# Minibinder design against a polyketide cyclase

The target was a polyketide cyclase from Pseudomonadota.

Target sequence: MLPARTFSITIARDWRALYEAIWQPEFFPRWASGLAESDLRREGEYWLADGPEGPIRIRFTPHNDYGVMDHHVDLGEGADVHVPLRIVENGAGAEVMLTMFRQPGMDDERFAADIRWINRDLKALKNLIERGGGLDIGA

Starting binder sequence: MAFRYFFLKNSLERAVETLKKEDDPEIVLETLRRHFKLFKDEKLPEELVEAWKNDRDEFEEKALKAFDEKFDAMQ

The two are predicted to dock like this:
């Protein structure tokens, strides 16, 4: 078992509408800086993103009715990192929740830096959605 | 996303250690461009290649410091 931290942000948008707007893998690069530069390419059941040591494989969650947007990042050499990402109802709005599992070899400096990035990404998503108004990303 | 700093910093550390043994400046430049691509600074990899030509140990320290400075500036 790994230490876990869950981060969340409240977004002023109906949770089902938010899920439909952002669930697709193609949307992630617009707010999630870790998916690097919008060069996300589909390859069968998974996607490829450009990494500094070559392509990185990412498996996204298929469309569902539960607000689940989890992804798995293949770090190579059999290492696979699960990133839970969920949207739940919060009154008239939505709560977006991301869980980070502290990986073996992740020292305090690296852990603190990635926490700052997670919170930055969640805030970027909030700003994108709330400033976008009637954002249409259905295809 | 989660693990952005952890993954990228570990990757750079491995790369700069390998680059200390490299002889071809074009390979060094292309490697640094891949590792610093996130920061969208096309001059930084070129500056680091010049540091690499001058002193391989100072290059390693400079590259790792430059990464942290650019990373902090994005926040």
């Amino acid at each position: 078992m790994l230490p876990a931290r869950t981060f969340s942000i409240t977004i002023a948008r109906d949770w089902r509408a938010l899920y439909e707007a952002i669930w697709q893998p193609e949307f992630f690069p617009r707010w999630a800086s870790g998916l690097a530069e919008s060069d996300l390419r589909r390859e069968g059941e998974y996607w490829l993103a450009d990494g500094p040591e070559g392509p990185i494989r990412i498996r996204f969650t298929p469309h569902n009715d539960y607000g689940v947007m989890d992804h798995h990042v293949d770090l190579g050499e059999g290492a696979d990192v699960h990133v839970p990402l969920r949207i739940v109802e919060n009154g008239a709005g939505a709560e977006v929740m991301l869980t980070m599992f502290r990986q073996p070899g992740m020292d305090d400096e690296r852990f603190a830096a990635d926490i700052r990035w997670i919170n930055r990404d969640l805030k970027a998503l909030k700003n994108l959605i709330e400033r976008g108004g009637g954002l249409d990303i259905g295809a | 996303m989660a693990f952005r700093y952890f993954f990228l910093k570990n990757s750079l550390e491995r790369a700069v250690e390998t680059l200390k043994k490299e002889d071809d400046p074009e390979i060094v430049l292309e490697t640094l461009r891949r590792h610093f691509k996130l920061f969208k600074d096309e001059k930084l990899p070129e500056e680091l290649v010049e540091a690499w030509k001058n002193d391989r140990d100072e290059f390693e320290e400079k590259a790792l410091k430059a990464f942290d400075e650019k990373f902090d500036a994005m926040q």

All structures and binding outcomes described here were computed predictions, not measurements.

## Helices 1 and 4 and the loop after helix 2

With D72E, the binder was expected to bind about as tightly as the starting design, which was kept. In binder helix 4, D72 formed a salt bridge with target R116, and the longer glutamate preserved it. Binder K37 also gained a salt bridge with target D39, to no evident benefit.

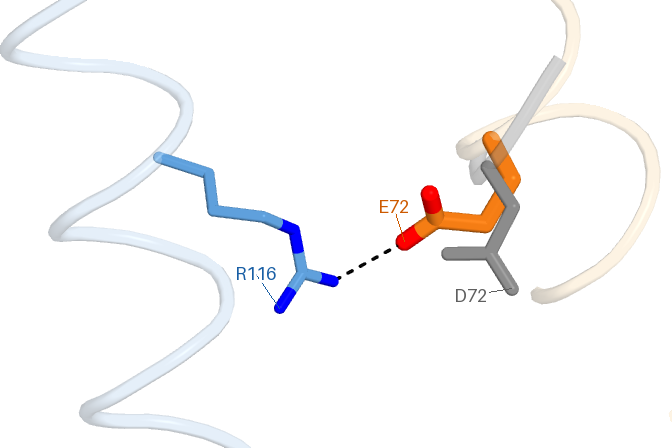
D72E beside target R116, with the old side chain in gray, the new one in orange and the target residue in blue. The close-ups each come from a single predicted structure, whose polar contacts are dashed; only those that persist from model to model count as bonds in the text.

With L8G in place, predicted binding was far weaker than for the starting design. Binder L8, in helix 1, had rested against target P52, whereas the mutant could not be placed reliably on the target. Glycine removes the nonpolar side chain and tends to destabilize helices, and either effect may have contributed.

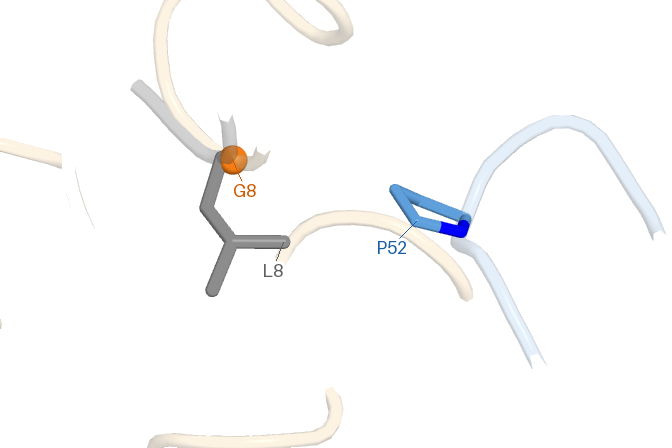
L8G and target P52.

The K40R mutant looked like neither a better nor a worse binder than the starting design in the predictions, and was not kept. Binder K40, in the loop after helix 2, lay against target E37. Arginine held that contact and added a salt bridge to the same residue, but the two long, positive side chains seemed interchangeable here.

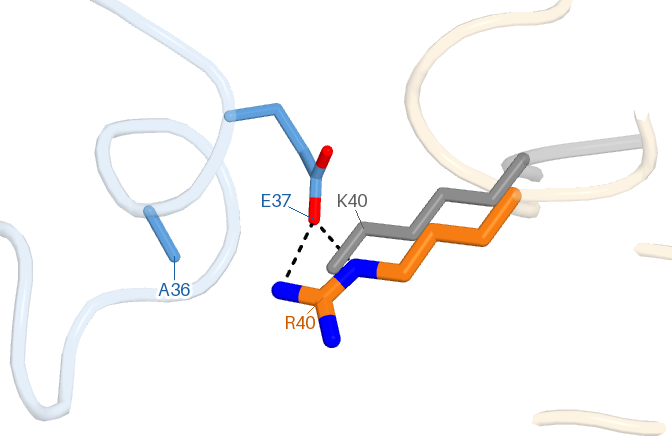
K40R near target A36 and E37.

## The N-terminal loop and adjoining helix

R4S was predicted to improve binding, and this mutant became the best design so far. In the binder's N-terminal loop, R4 had lain against target G34 and hydrogen-bonded to its backbone, while its own backbone bonded to target D114. Serine only grazed target D114 and W117.

Elsewhere, binder A2 gained packing against target L35 and binder L8 against target W117, while binder M1 lost contact with target H71. Since serine contributed little directly, its small size may have let the neighboring residues settle more favorably.

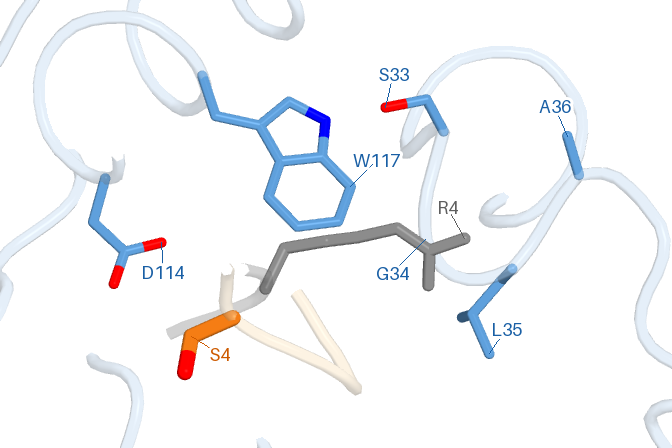
R4S among target S33, G34, L35, A36, D114 and W117.

K9D, added to the R4S design, was computed to be highly unfavorable for binding. Binder K9 in helix 1 sat near target R110, another positive charge, so an acid might have seemed a natural partner. Yet the mutant gave no trustworthy bound structure, leaving the cause uncertain. Aspartate is a poor helix former and may also have repelled binder E13, one turn away.

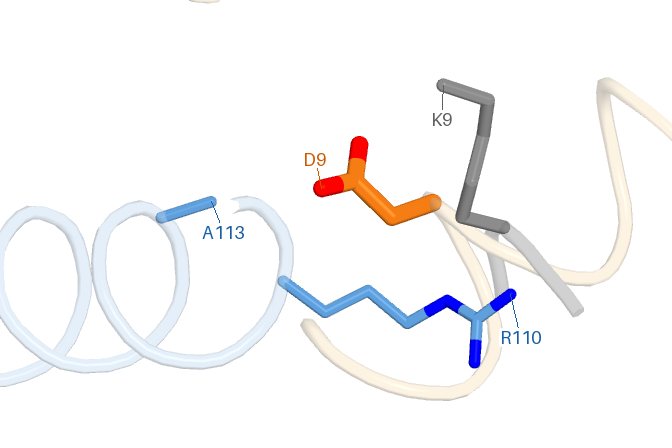
K9D near target R110 and A113.

Predicted affinity after F3N stood about level with that of the best design so far, so phenylalanine stayed. In the R4S design, this binder loop residue contacted target A49, D50, G51 and I56. Asparagine instead lay against target G34 and hydrogen-bonded to the backbones of G34 and D50, while binder A2 shifted from target L35 to V73. The polar contacts may have made up for the lost aromatic packing.

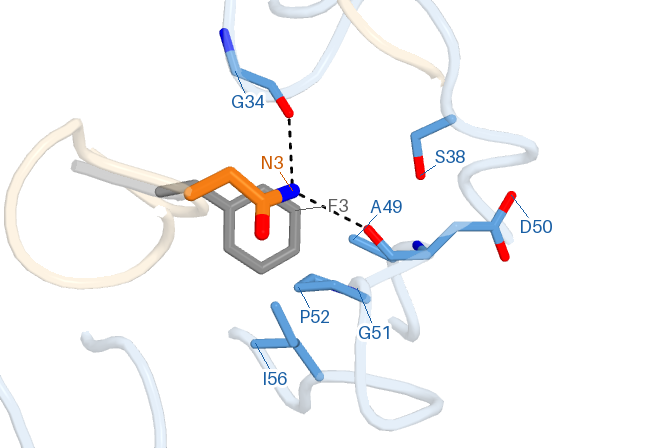
F3N with target residues including G34, A49, D50, G51 and I56.

## Around target W117 and P52

With F71M, the binder was expected to bind less tightly than the best design so far. Binder F71 in helix 4 touched both A113 and W117 on a target helix, but methionine reached only W117. A broad, rigid ring probably covered this nonpolar patch better than a flexible chain could.

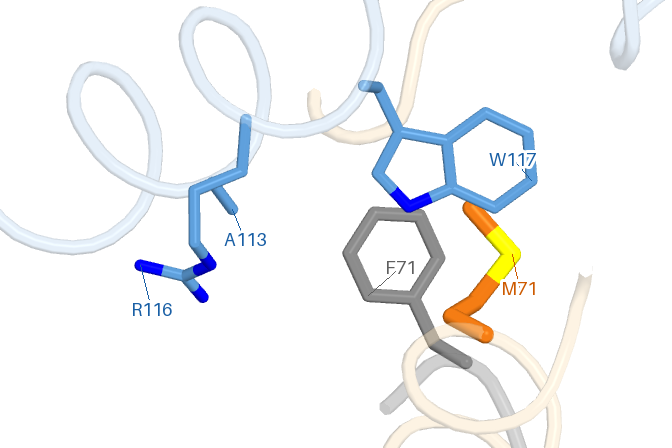
F71M beside target A113, R116 and W117.

With L38N in place, modelled binding was much weaker than for the best design so far. Binder L38 in helix 2 had packed against target W117. Asparagine lost that contact and made only glancing ones with target G34 and E37. The two side chains are similar in size, which suggested that the tryptophan needed a nonpolar neighbor here.

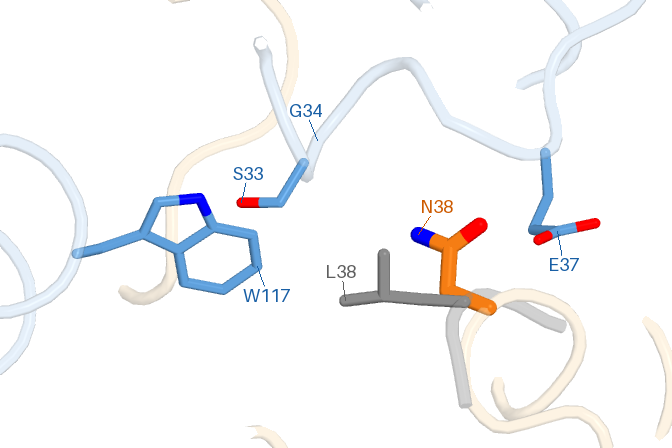
L38N with target S33, G34, E37 and W117.

In the predictions, the H35L mutant looked like a worse binder than the best design so far. Binder H35, also in helix 2, sat against target P52, which leucine hardly reached. Binder S11 gained contact with that proline, but binder R34 lost its hydrogen bond to the proline's backbone. The flat histidine ring may have fitted there better than a branched side chain.

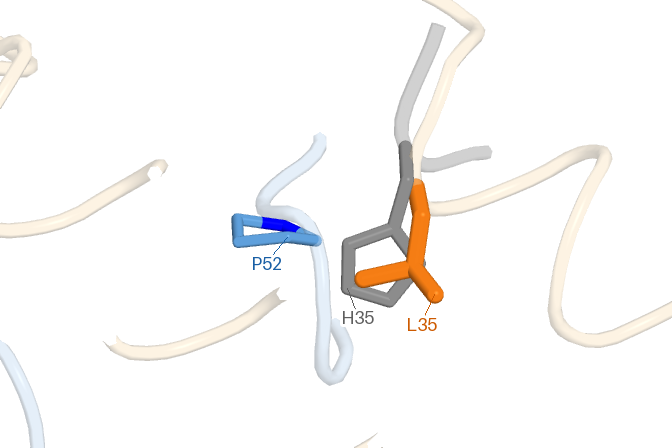
H35L next to target P52.

H35R was predicted to weaken binding relative to the best design so far. Arginine kept the packing against target P52, hydrogen-bonded to its backbone and formed a salt bridge with target E53, and binder S11 again gained contact with the proline. These richer contacts did not explain the result. Together with H35L, it suggested that histidine's compact shape mattered more than added hydrophobicity or charge.

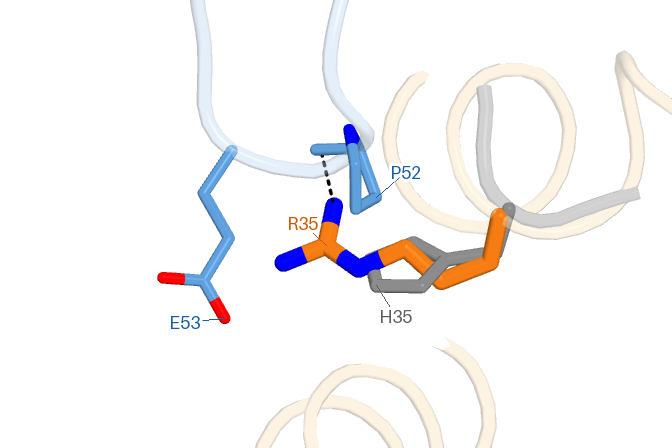
H35R next to target P52 and E53.

## Around target R110 and D114

E13D was computed to be unfavorable compared with the best design so far. Binder E13 in helix 1 formed a salt bridge with target R110. Aspartate retained it, and binder F7 gained packing against target I56, so no lost contact accounted for the decline. The shorter side chain may have made a more strained bridge or a less stable helix.

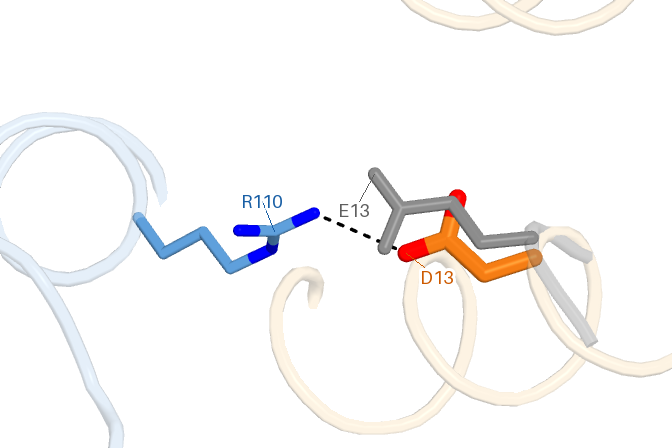
E13D and target R110.

Predicted affinity after S4K stood far below that of the best design so far. Where serine in the binder's loop had only brushed the target, lysine hydrogen-bonded to target S33, packed against G34 and W117, and bonded through its backbone to D114.

Its neighbors rearranged as well: binder A2 traded target L35 for V83, and binder F3 traded target G51 and I56 for V81 and V83. Like the original arginine, this long, positive side chain seemed to make its own contacts at the expense of the loop's overall fit.

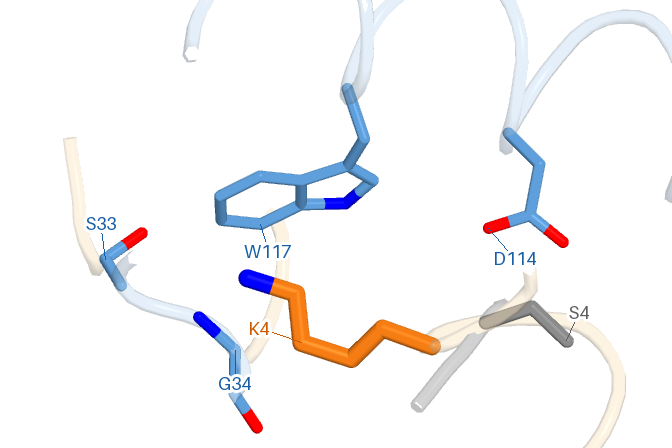
S4K among target S33, G34, D114 and W117.

With Y5Q, the binder was expected to bind far less tightly than the best design so far. Binder Y5, at the start of helix 1, lay against target R110 and A113. Glutamine kept the backbone hydrogen bond to target D114 and the contact with A113, and added packing against W117 and a hydrogen bond to the A113 backbone. Binder D68 also no longer sat near the like charge of target E109. However, the contact with target R110 was gone, suggesting that an aromatic ring against this arginine was worth more than those gains.

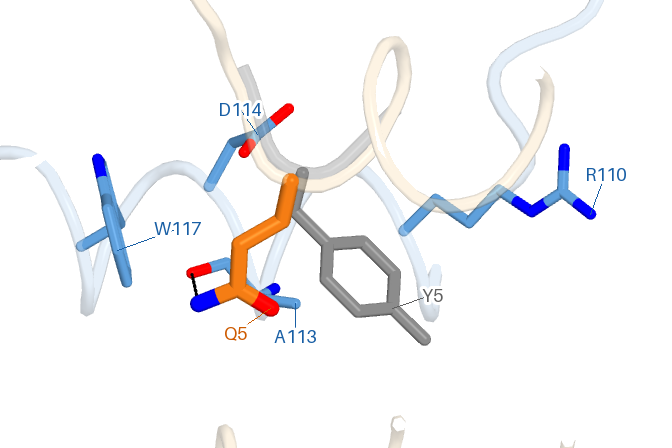
Y5Q with target R110, A113, D114 and W117.

With E13I in place, predicted binding was far weaker than for the best design so far. Isoleucine could not replace the salt bridge from binder helix 1 to target R110 and found no lasting contact with the target. The like-charge pairing of binder D68 and target E109 disappeared here too, but any relief was apparently outweighed by the missing bridge.

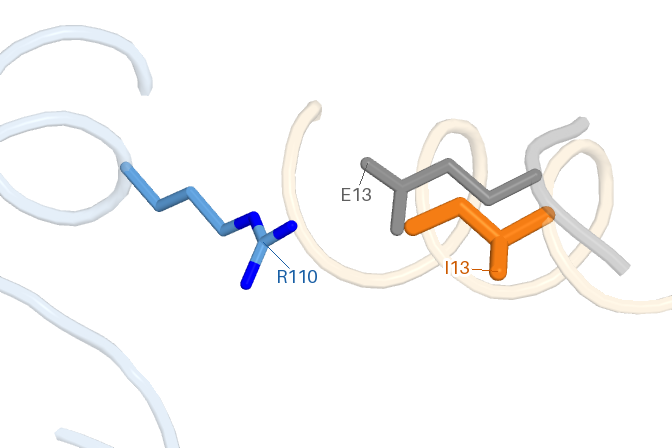
E13I and target R110.

## Binder helices 1, 2 and 3

As modelled, the R34L mutant looked no better and no worse than the best design so far, and was not carried forward. Binder R34 in helix 2 both rested against target P52 and hydrogen-bonded to its backbone. Leucine kept only the packing, which suggested that the hydrogen bond was dispensable.

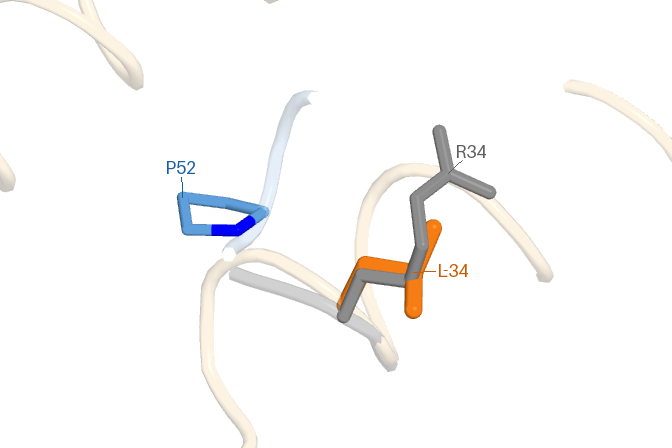
R34L beside target P52.

E13F was predicted to weaken binding greatly relative to the best design so far. Like isoleucine, phenylalanine in binder helix 1 gave up the salt bridge with target R110 and made no persistent contact in its place. Both nonpolar replacements cost more than aspartate had, pointing to negative charge as the main requirement at this position.

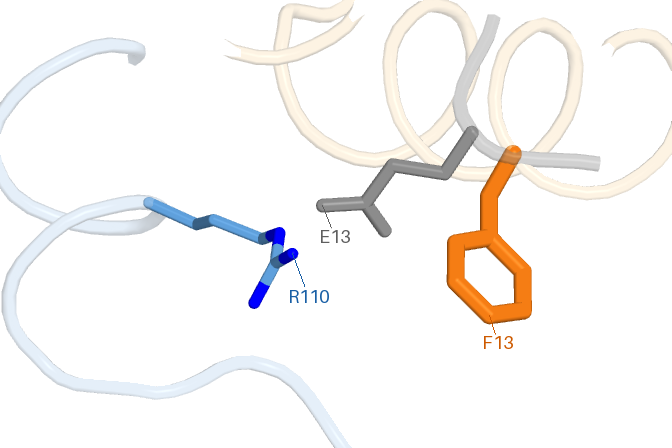
E13F and target R110.

K43E was computed to be favorable for binding, and it joined R4S in the best design so far. This position lay in binder helix 3, where neither lysine nor glutamate touched the target consistently, so the contacts did not explain the gain. Reversing the charge may have affected the binder's own fold or its longer-range electrostatics.

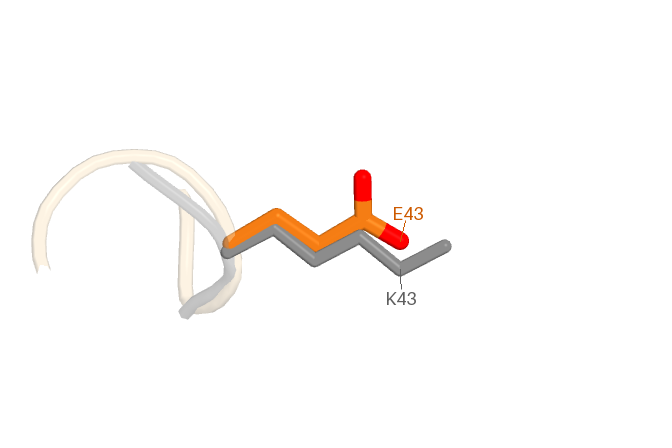
K43E, with no target residue close enough to be drawn.

## The complete interface

The best design overall carried R4S and K43E, and was predicted to bind far better than the starting design.

Final binder sequence: MAFSYFFLKNSLERAVETLKKEDDPEIVLETLRRHFKLFKDEELPEELVEAWKNDRDEFEEKALKAFDEKFDAMQ

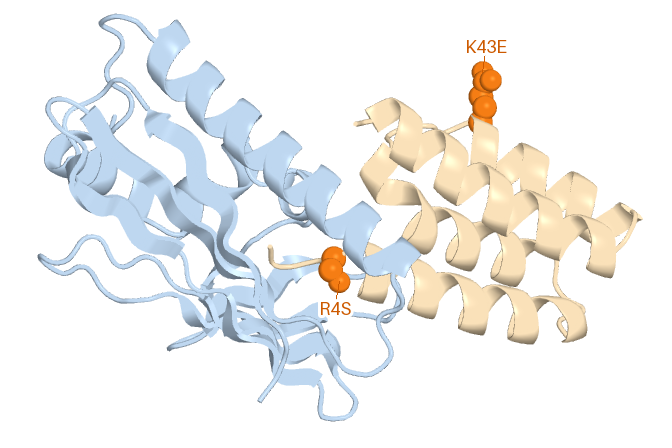
The final complex, with the target in pale blue, the binder in pale orange and the side chains changed by R4S and K43E as orange spheres.

## What this target wanted from a binder

The predictions favored aromatic and nonpolar side chains along the target helix bearing R110, A113 and W117. Binder Y5 covered target R110 and A113, binder F71 covered target A113 and W117, and binder L38 met target W117. They also favored an acid at binder position 13 to pair with target R110, preferably glutamate. At target P52, the preferred binder residues were leucine at position 8 and histidine at 35.

Small serine was favored over arginine or lysine at binder position 4, and glutamate over lysine at 43, outside the direct interface. Binder positions 3, 34, 40 and 72 each tolerated the one alternative tried.

In the binder, the predictions argued against glycine at 8, aspartate at 9, nonpolar residues at 13, polar amides at 5 and 38, leucine or arginine at 35, and methionine at 71. Extra hydrogen bonds and salt bridges were a poor guide on their own, since several mutants gained them while predicted binding stayed level or fell.